Q: The target is the bacterial ribonuclease VapC: MKNNSLIYLLDTNVCIMYLKGKSLSINHHLDNLEPEKIAVCSVVKAELFYGSMRSNNLQKAIAVQKIFIEQFVSLPFDDECAENYGKIRADLANSGTPISSNDIQIASIALVNNLILVTHNVREFKRVKGLQIEDWEIV

The starting design is a 70-residue minibinder: QRREKRREFWKLFIAYMKLKRATRRRRREESGDDDDDDDDDDFFDFDDDEPPALEILEEILFRSARRILR

Modelled complex:
């Protein structure tokens, strides 16, 4: 049974921009949403952990970003996502418009869970058929 | 109950983030518009000499996280 309050899936850049405090619009959106409406998937978490491992203060970076992502619903890339991934990748290859494997995985998670993907990379993600997109960096 | 505690913790995290942003903004204003430090101003890097108010809030945040997010 799906979480009936879950609405949004954040991409990696949205998470990074919030944690850096670089976008007033992203800050405003996240600060005014209930955290149970938000998901962060394992693919995005992997990228955030990579960034933390490069920090000048590894322990604090891991602690802060873990606190951030643990506020939200965690979604895995599972077998249903893998089936969707195959369809998306094949469609994109057939139209000659590939996107990265990580982005296809994120898109598949959003589609399987009927979520709105929050991303500034609208040009690439709109190539994914049926994907709902919002760009929180538009002012 | 548990949702309410997590929502209150989210507000604490937001307060932490607001203070962190204000501290970075004040430091930039005191040193002028420091072009080079924006590239080094990554979320994943931390200043060695944080203000006491930020250090205190970080300790509260981390302690509360261990209690609430387990």
């Amino acid at each position: 049974m799906k979480n009936n309050s879950l609405i949004y899936l954040l991409d990696t850049n949205v998470c990074i921009m919030y944690l850096k405090g670089k976008s007033l619009s992203i800050n405003h959106h996240l600060d005014n949403l209930e955290p149970e409406k938000i998901a962060v998937c394992s693919v995005v978490k992997a990228e955030l952990f990579y960034g933390s491992m490069r920090s000048n203060n590894l322990q604090k970076a891991i602690a802060v970003q873990k606190i951030f992502i643990e506020q939200f619903v965690s979604l895995p890339f599972d077998d249903e996502c893998a089936e969707n991934y195959g369809k998306i990748r094949a469609d994109l290859a057939n139209s000659g418009t590939p996107i990265s494997s990580n982005d296809i995985q994120i898109a598949s998670i959003a589609l399987v869970n009927n979520l709105i993907l929050v991303t500034h990379n609208v040009r690439e993600f709109k190539r994914v058929k049926g994907l709902q997109i919002e760009d929180w960096e538009i002012v | 109950q548990r949702r309410e505690k997590r929502r209150e913790f989210w507000k604490l995290f937001i307060a932490y983030m607001k203070l962190k942003r204000a501290t970075r903004r004040r430091r930039r204003e005191e040193s002028g518009d420091d072009d080079d430090d924006d590239d080094d101003d990554d979320f994943f890097d931390f200043d060695d000499d944080e203000p006491p108010a930020l250090e205190i809030l970080e300790e509260i945040l981390f302690r509360s996280a261990r209690r609430i997010l387990r």

What does the site look like?

A: It is mostly helical. Target Y18, L19, V64, I67 and F68 form a hydrophobic surface, bordered by acidic D31, E34 and E36, basic K20 and K60, and a loop at S55 to N57. The binder meets it with two helices and the long loop between them. Every structure and binding outcome here is computed, and none is measured.

Q: The first step is I14M/R28E. Binder I14 rests against target D31, while R28 has no stable partner. Would this hurt the binder's grip?

A: Yes, it is predicted to weaken binding, so the start remains the parent sequence, the best design so far. M14 still meets target D31 and E28 stays free, but binder W10 and R21 lose hydrogen bonds to target L33 and N27. Those losses may explain it, though neither mutation is isolated.

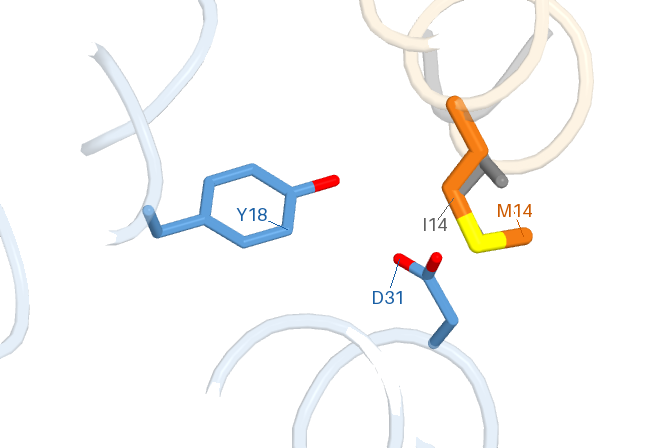
I14M beside target Y18 and D31, with the old side chain gray, the new one orange and target residues blue. Throughout, dashed lines are the polar contacts of just the one model drawn; the text follows the consensus of the predictions, so the two can differ.

Q: Binder D41, in the loop, has no lasting target contact. What is the expected effect of D41G?

A: Essentially none, and the parent sequence stays. Glycine makes no lasting contact either, which probably explains the tolerance.

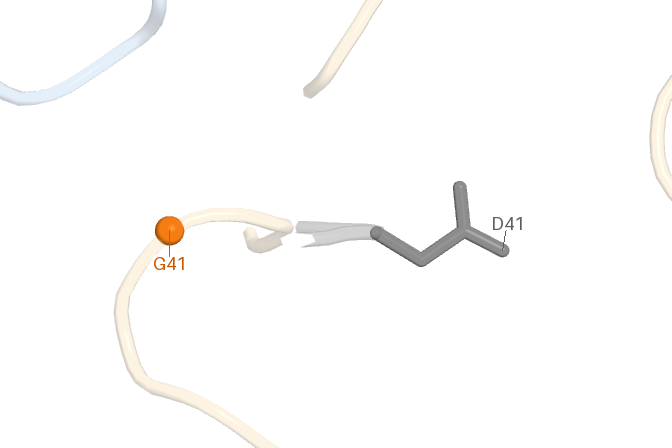
D41G, with the old binder laid onto the new pose and no target residue close enough to draw.

Q: Binder R7 forms salt bridges with target E34 and E36, and binder E58 with target K60. Does R7L/E58R help or hurt?

A: It helps in the predictions and becomes the parent sequence. L7 only grazes target E34 and P35, and R58 lies against target K60 despite their like charges. Binder F13 and L69 gain contact with target Q71, while binder F44 loses its backbone bond to target S55. These contacts do not readily explain the gain.

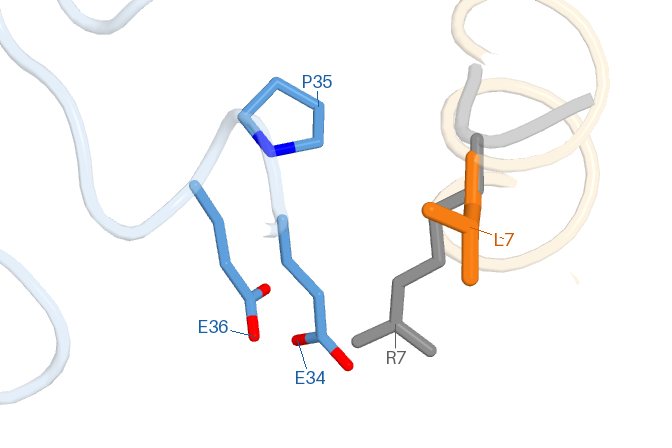
R7L beside target E34, P35 and E36.

Q: Binder R6 brushes target E70 and Q71, and binder F62 covers target A63, V64 and I67. Does R6K/F62Y retain less affinity than the parent sequence?

A: Yes, it is predicted to retain less. K6 has no stable contact, Y62 misses target V64, and binder F13 and L69 also lose some packing. The added hydroxyl may suit this nonpolar patch poorly, but R6K could contribute.

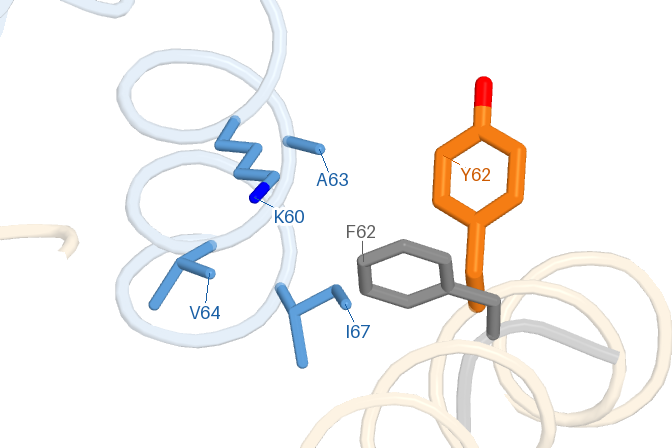
F62Y beside target K60, A63, V64 and I67.

Q: Next is R3N/F13S/F44A/L69Y. Binder R3 pairs with target E36, and F13 nestles among target V64, I67, F68 and Q71. F44 meets target N57 and A61, and L69 meets target I67 and Q71. Better, worse or tie?

A: Far worse, by prediction. N3 and A44 keep only glancing contacts, and Y69 lies on target E70 and Q71. S13 touches target F68 and hydrogen-bonds to Q71, but leaves V64 and I67. Lost hydrophobic bulk is a plausible cause, though no single mutation can be blamed.

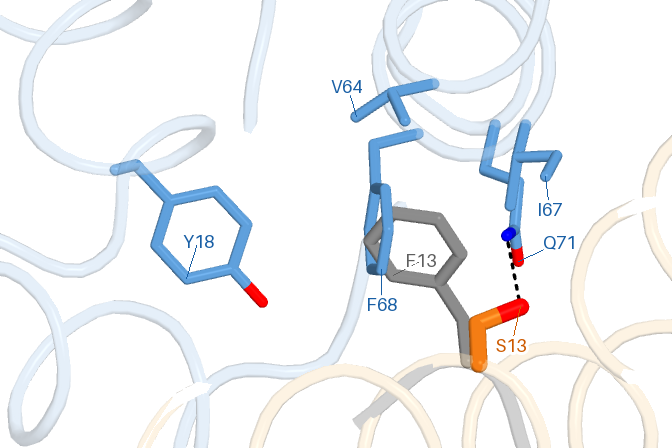
F13S beside target Y18, V64, I67, F68 and Q71.

Q: In F9Y/F46Y/F62M/L69W, the old F9 and L69 both touch target I67 and Q71. F46 touches target L58, K60 and A61, and F62 target A63, V64 and I67. Should I worry about binding?

A: Yes, it is predicted to worsen greatly. All the new side chains find contacts, with Y46 and W69 hydrogen-bonding to target N56 and E70. However, binder M62 and F13 lose target V64, and binder W10 loses target F68. The polar gains may not compensate for looser central packing.

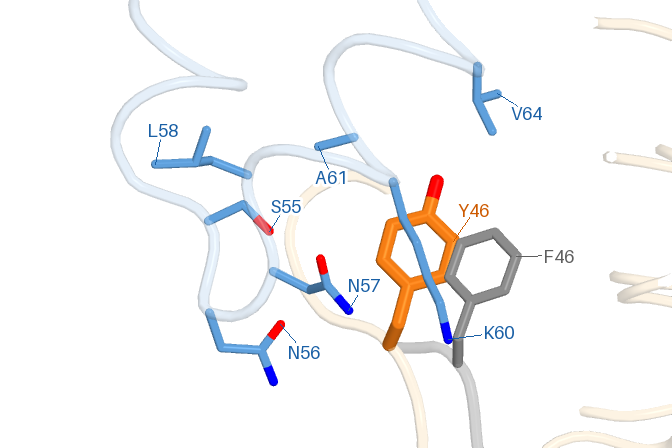
F46Y beside target N56, N57, L58, K60, A61 and V64.

Q: Would F9L alone, replacing the binder ring that leans on target I67 and Q71, hurt the grip?

A: No, predicted binding holds steady, and the parent sequence is kept. L9 retains target Q71 but leaves I67, with mixed gains and losses elsewhere. The ring appears dispensable here.

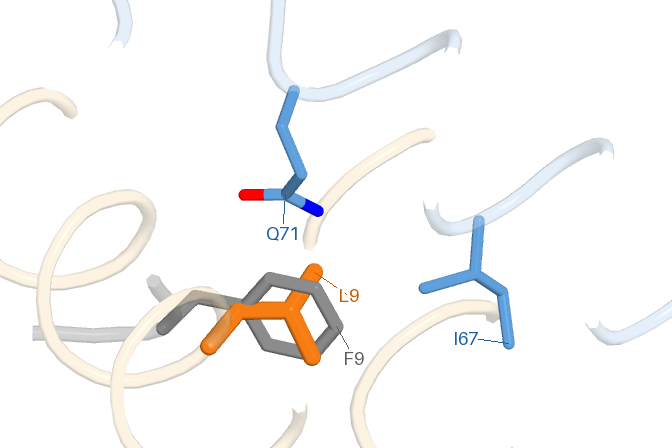
F9L beside target I67 and Q71.

Q: Binder R21 lies against target G21 and N27, hydrogen-bonding to N27 and the backbone of Y18. What should I expect from R21N?

A: It is expected to diminish binding sharply. The variant cannot be placed reliably on the target, so there are no new contacts to interpret. Asparagine may be too short to replace arginine's bonds in this parent sequence.

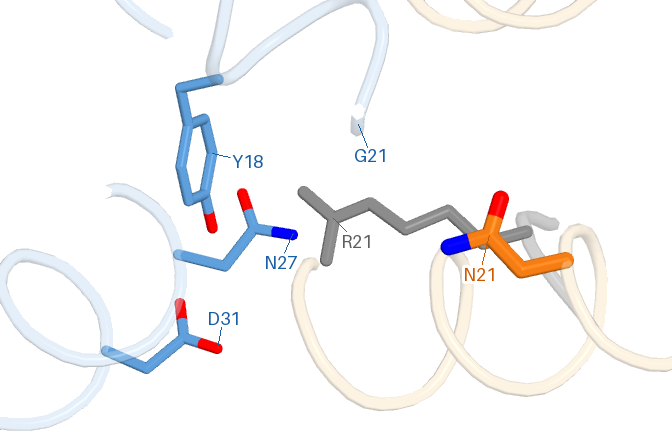
R21N laid onto the earlier design's pose, beside target Y18, G21, N27 and D31.

Q: Binder L7 only skims target E34 and P35. Does L7S help or hurt?

A: It hurts predicted binding badly. S7 has no stable contact, binder F13 loses target Q71, and binder L69 loses target I67. Serine may destabilize the first helix, as the faint direct contacts hardly explain so large a drop.

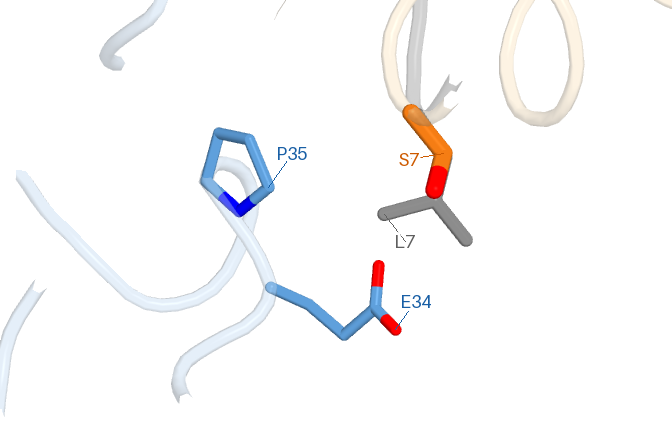
L7S beside target E34 and P35.

Q: F13T/F44L/F46I/F62D replaces binder F13 and F62, which share target V64 and I67, and binder F44 and F46, which share target A61. Does it retain less affinity?

A: Yes, modelled affinity falls. L44 and I46 keep hydrophobic contacts, and T13 touches target I67 and hydrogen-bonds to Q71, but D62 scarcely reaches target I67. Placing polar and charged groups on a nonpolar surface is a likely cost, although the effects cannot be separated.

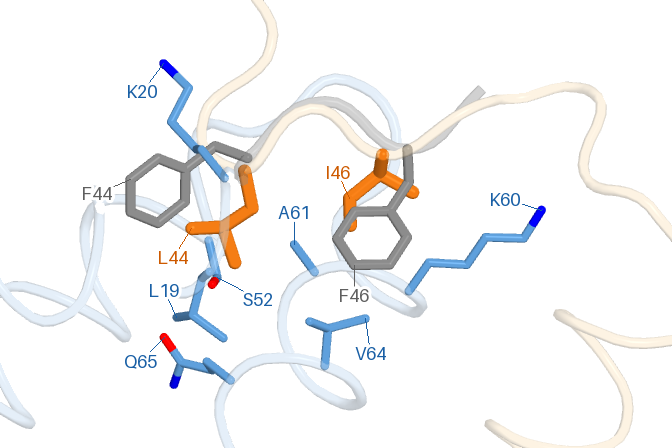
F44L and F46I near target L19, K60, A61 and V64, with the old binder laid onto the new pose.

Q: L7A trims the binder leucine that grazes target E34 and P35. Is it better, worse or a tie?

A: Worse in the predictions. A7 makes no lasting contact, and binder F13 again loses target Q71. Alanine favors helices more than serine does, which may explain the milder drop, while leucine's bulk seems to matter too.

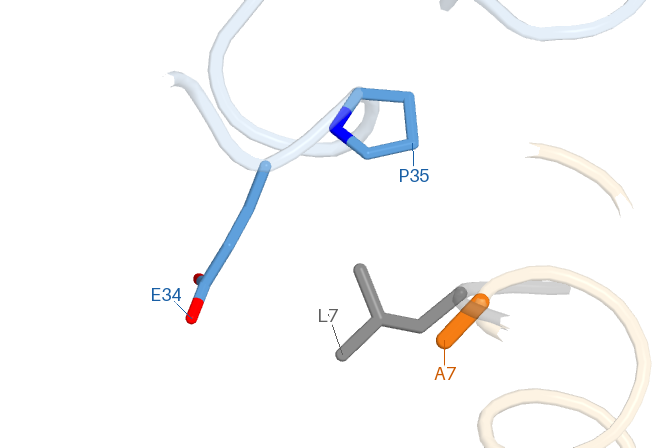
L7A beside target E34 and P35.

Q: Now consider F13M/I14N/F44L/L69H. Binder F13 sits on the central hydrophobic patch, I14 on target D31, F44 on target N57 and A61, and L69 on target I67 and Q71. Might this wreck binding?

A: Yes, binding is predicted to be far worse. No dependable placement emerges, so contacts cannot show which mutation is responsible.

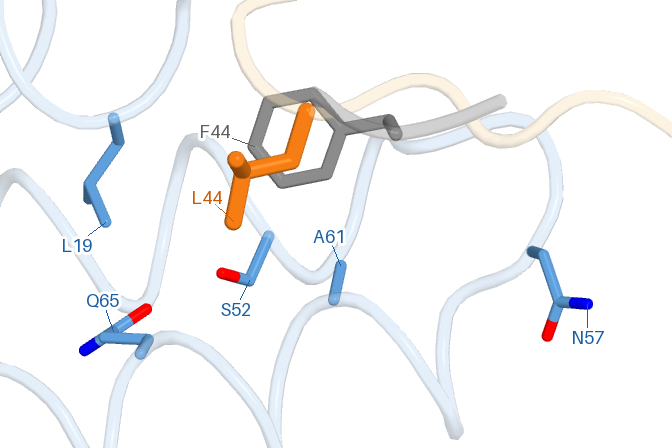
F44L with target L19, S52, N57, A61 and Q65.

Q: Would F13M by itself loosen the grip, given that binder F13 contacts target V64, I67, F68 and Q71?

A: Yes, it would greatly weaken modelled binding. M13 keeps only target V64, and the binder shifts, losing its R3 salt bridge and W10 hydrogen bond. Methionine is hydrophobic but flexible, so the broad, rigid ring probably helps seat the helix.

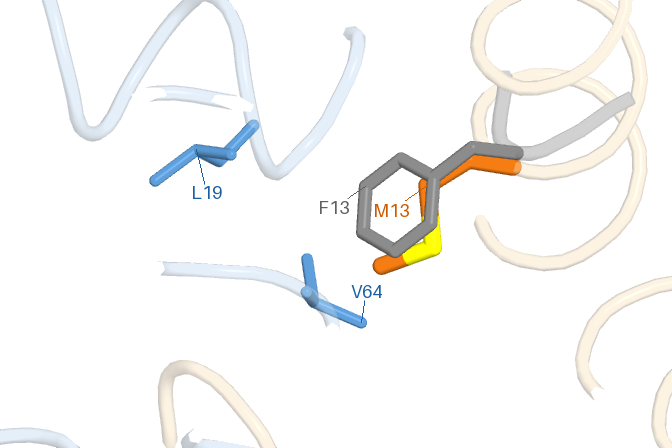
F13M beside target L19 and V64, with the old binder laid onto the new pose.

Q: Binder F9 touches target I67 and Q71, and R21 bonds to target Y18 and N27. D41 is free, and D42 brushes target K20 and K22. What is the expected effect of F9L/R21N/D41G/D42A?

A: It is expected to enhance binding, and this becomes the parent sequence. N21 rests on target G21, while L9, G41 and A42 make only light contacts. Binder F44 and D45 gain hydrogen bonds to target S55 and N56, so a more flexible, less acidic loop may settle better. Individually, F9L and D41G tie and R21N is far worse, which shows how much context matters. D42A is not isolated and cannot take the credit.

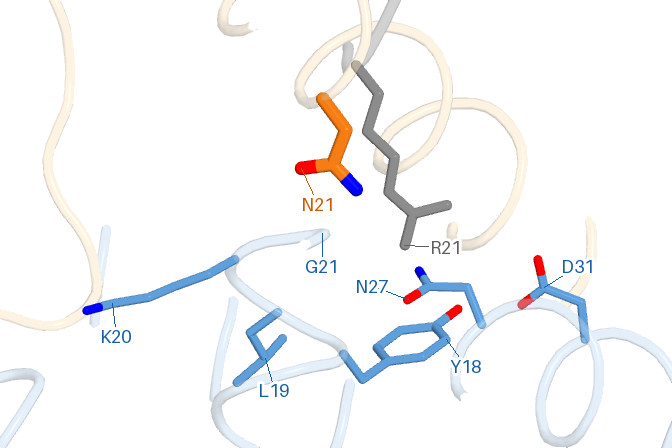
R21N beside target Y18, L19, K20, G21, N27 and D31.

Q: Binder L9 now just reaches target I67 and Q71. Does L9Q help or hurt?

A: It is predicted to hurt, even though Q9 contacts target I67 and hydrogen-bonds to Q71. That bond may not repay the cost of stripping water from the amide.

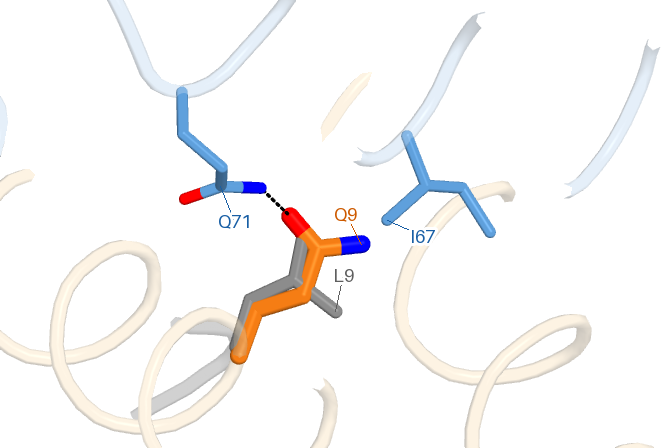
L9Q beside target I67 and Q71.

Q: Binder I14 still lies against target D31. Does I14R retain less affinity than the parent sequence?

A: No, computed affinity is about the same, and the mutation is not kept. R14 forms a salt bridge with target D31 and a hydrogen bond to its backbone. Desolvating and ordering the long side chain may cancel the benefit.

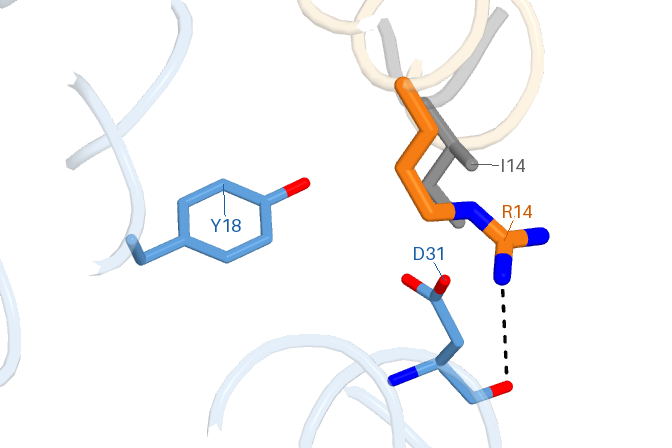
I14R beside target Y18 and D31.

Q: Binder L61 touches target I67, and binder L69 now touches target E70. Is L61I/L69K better, worse or a tie?

A: Worse, as modelled. I61 keeps target I67 and K69 forms a salt bridge with target E70, but binder R6 loses its bond to that residue's backbone. This trade may be unfavorable, or the branched isoleucine may suit the helix less well.

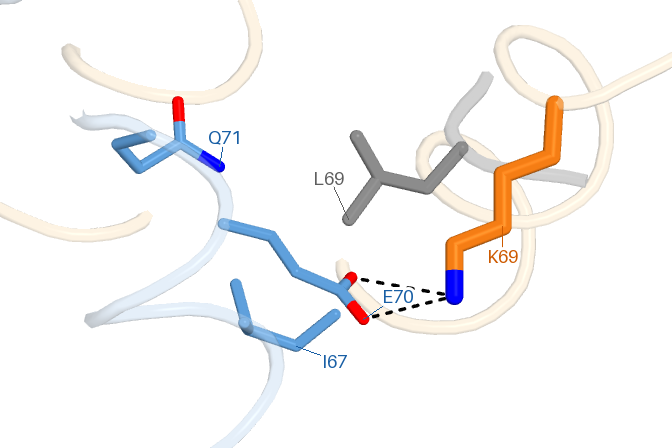
L69K beside target I67, E70 and Q71.

Q: Binder F44 rests on target L19 and A61, and its backbone bonds to target S55. Should I worry about F44L alone?

A: No, it is predicted to enhance binding and is carried forward. L44 keeps those contacts and adds target V64, while binder N21 gains a bond to the backbone of target L19. Leucine may fit this hollow better. Its earlier appearances in losing variants probably reflect the accompanying mutations or the different parent sequence.

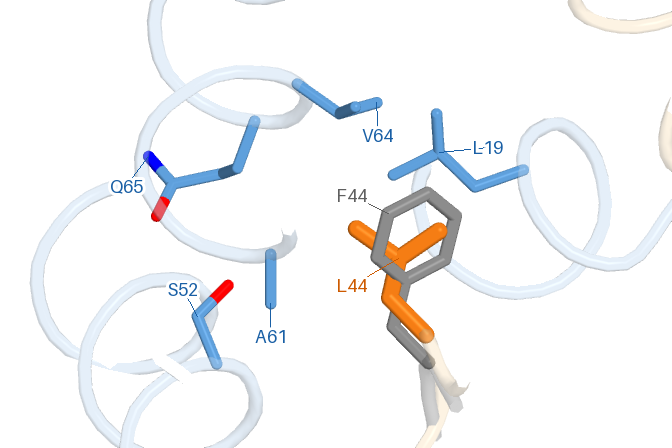
F44L beside target L19, S52, A61, V64 and Q65.

Q: Which design is best overall?

A: The one carrying R7L/F9L/R21N/D41G/D42A/F44L/E58R, which has a confidently modelled interface and is predicted to bind far better than the start: QRREKRLELWKLFIAYMKLKNATRRRRREESGDDDDDDDDGAFLDFDDDEPPALEILREILFRSARRILR

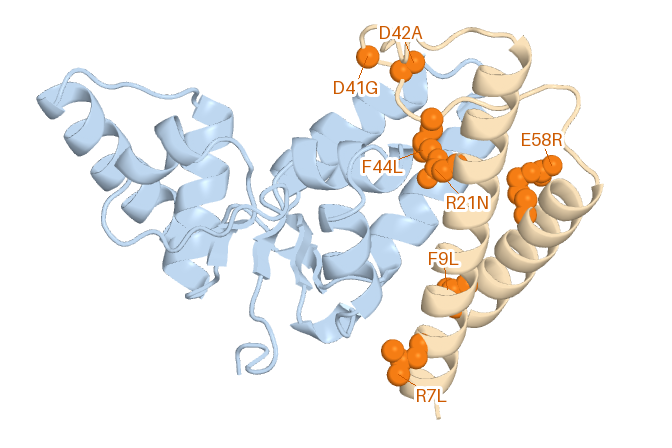
The final complex, with the target pale blue, the binder pale orange and side chains that differ from the start as orange spheres.

Q: What does this target want from a binder?

A: The predictions favor broad hydrophobic coverage of target L19, V64, I67 and F68, built around binder W10, F13 and F62. The evidence for a ring is clearest at F13, since F62 changes only alongside other mutations and W10 is never varied. In the binder loop, they favor F43, leucine at 44 and F46, with hydrogen bonds to target S55 and N56, and the best design has small, uncharged residues at 41 and 42. Binder position 7 does better with leucine than with alanine or serine, and position 9 accepts leucine or phenylalanine.

The predictions argue against replacing binder F13, putting polar groups on the hydrophobic patch, or making R21N without its companion mutations. An added salt bridge or hydrogen bond at the rim does not by itself promise stronger predicted binding, so preserving the central packing comes first.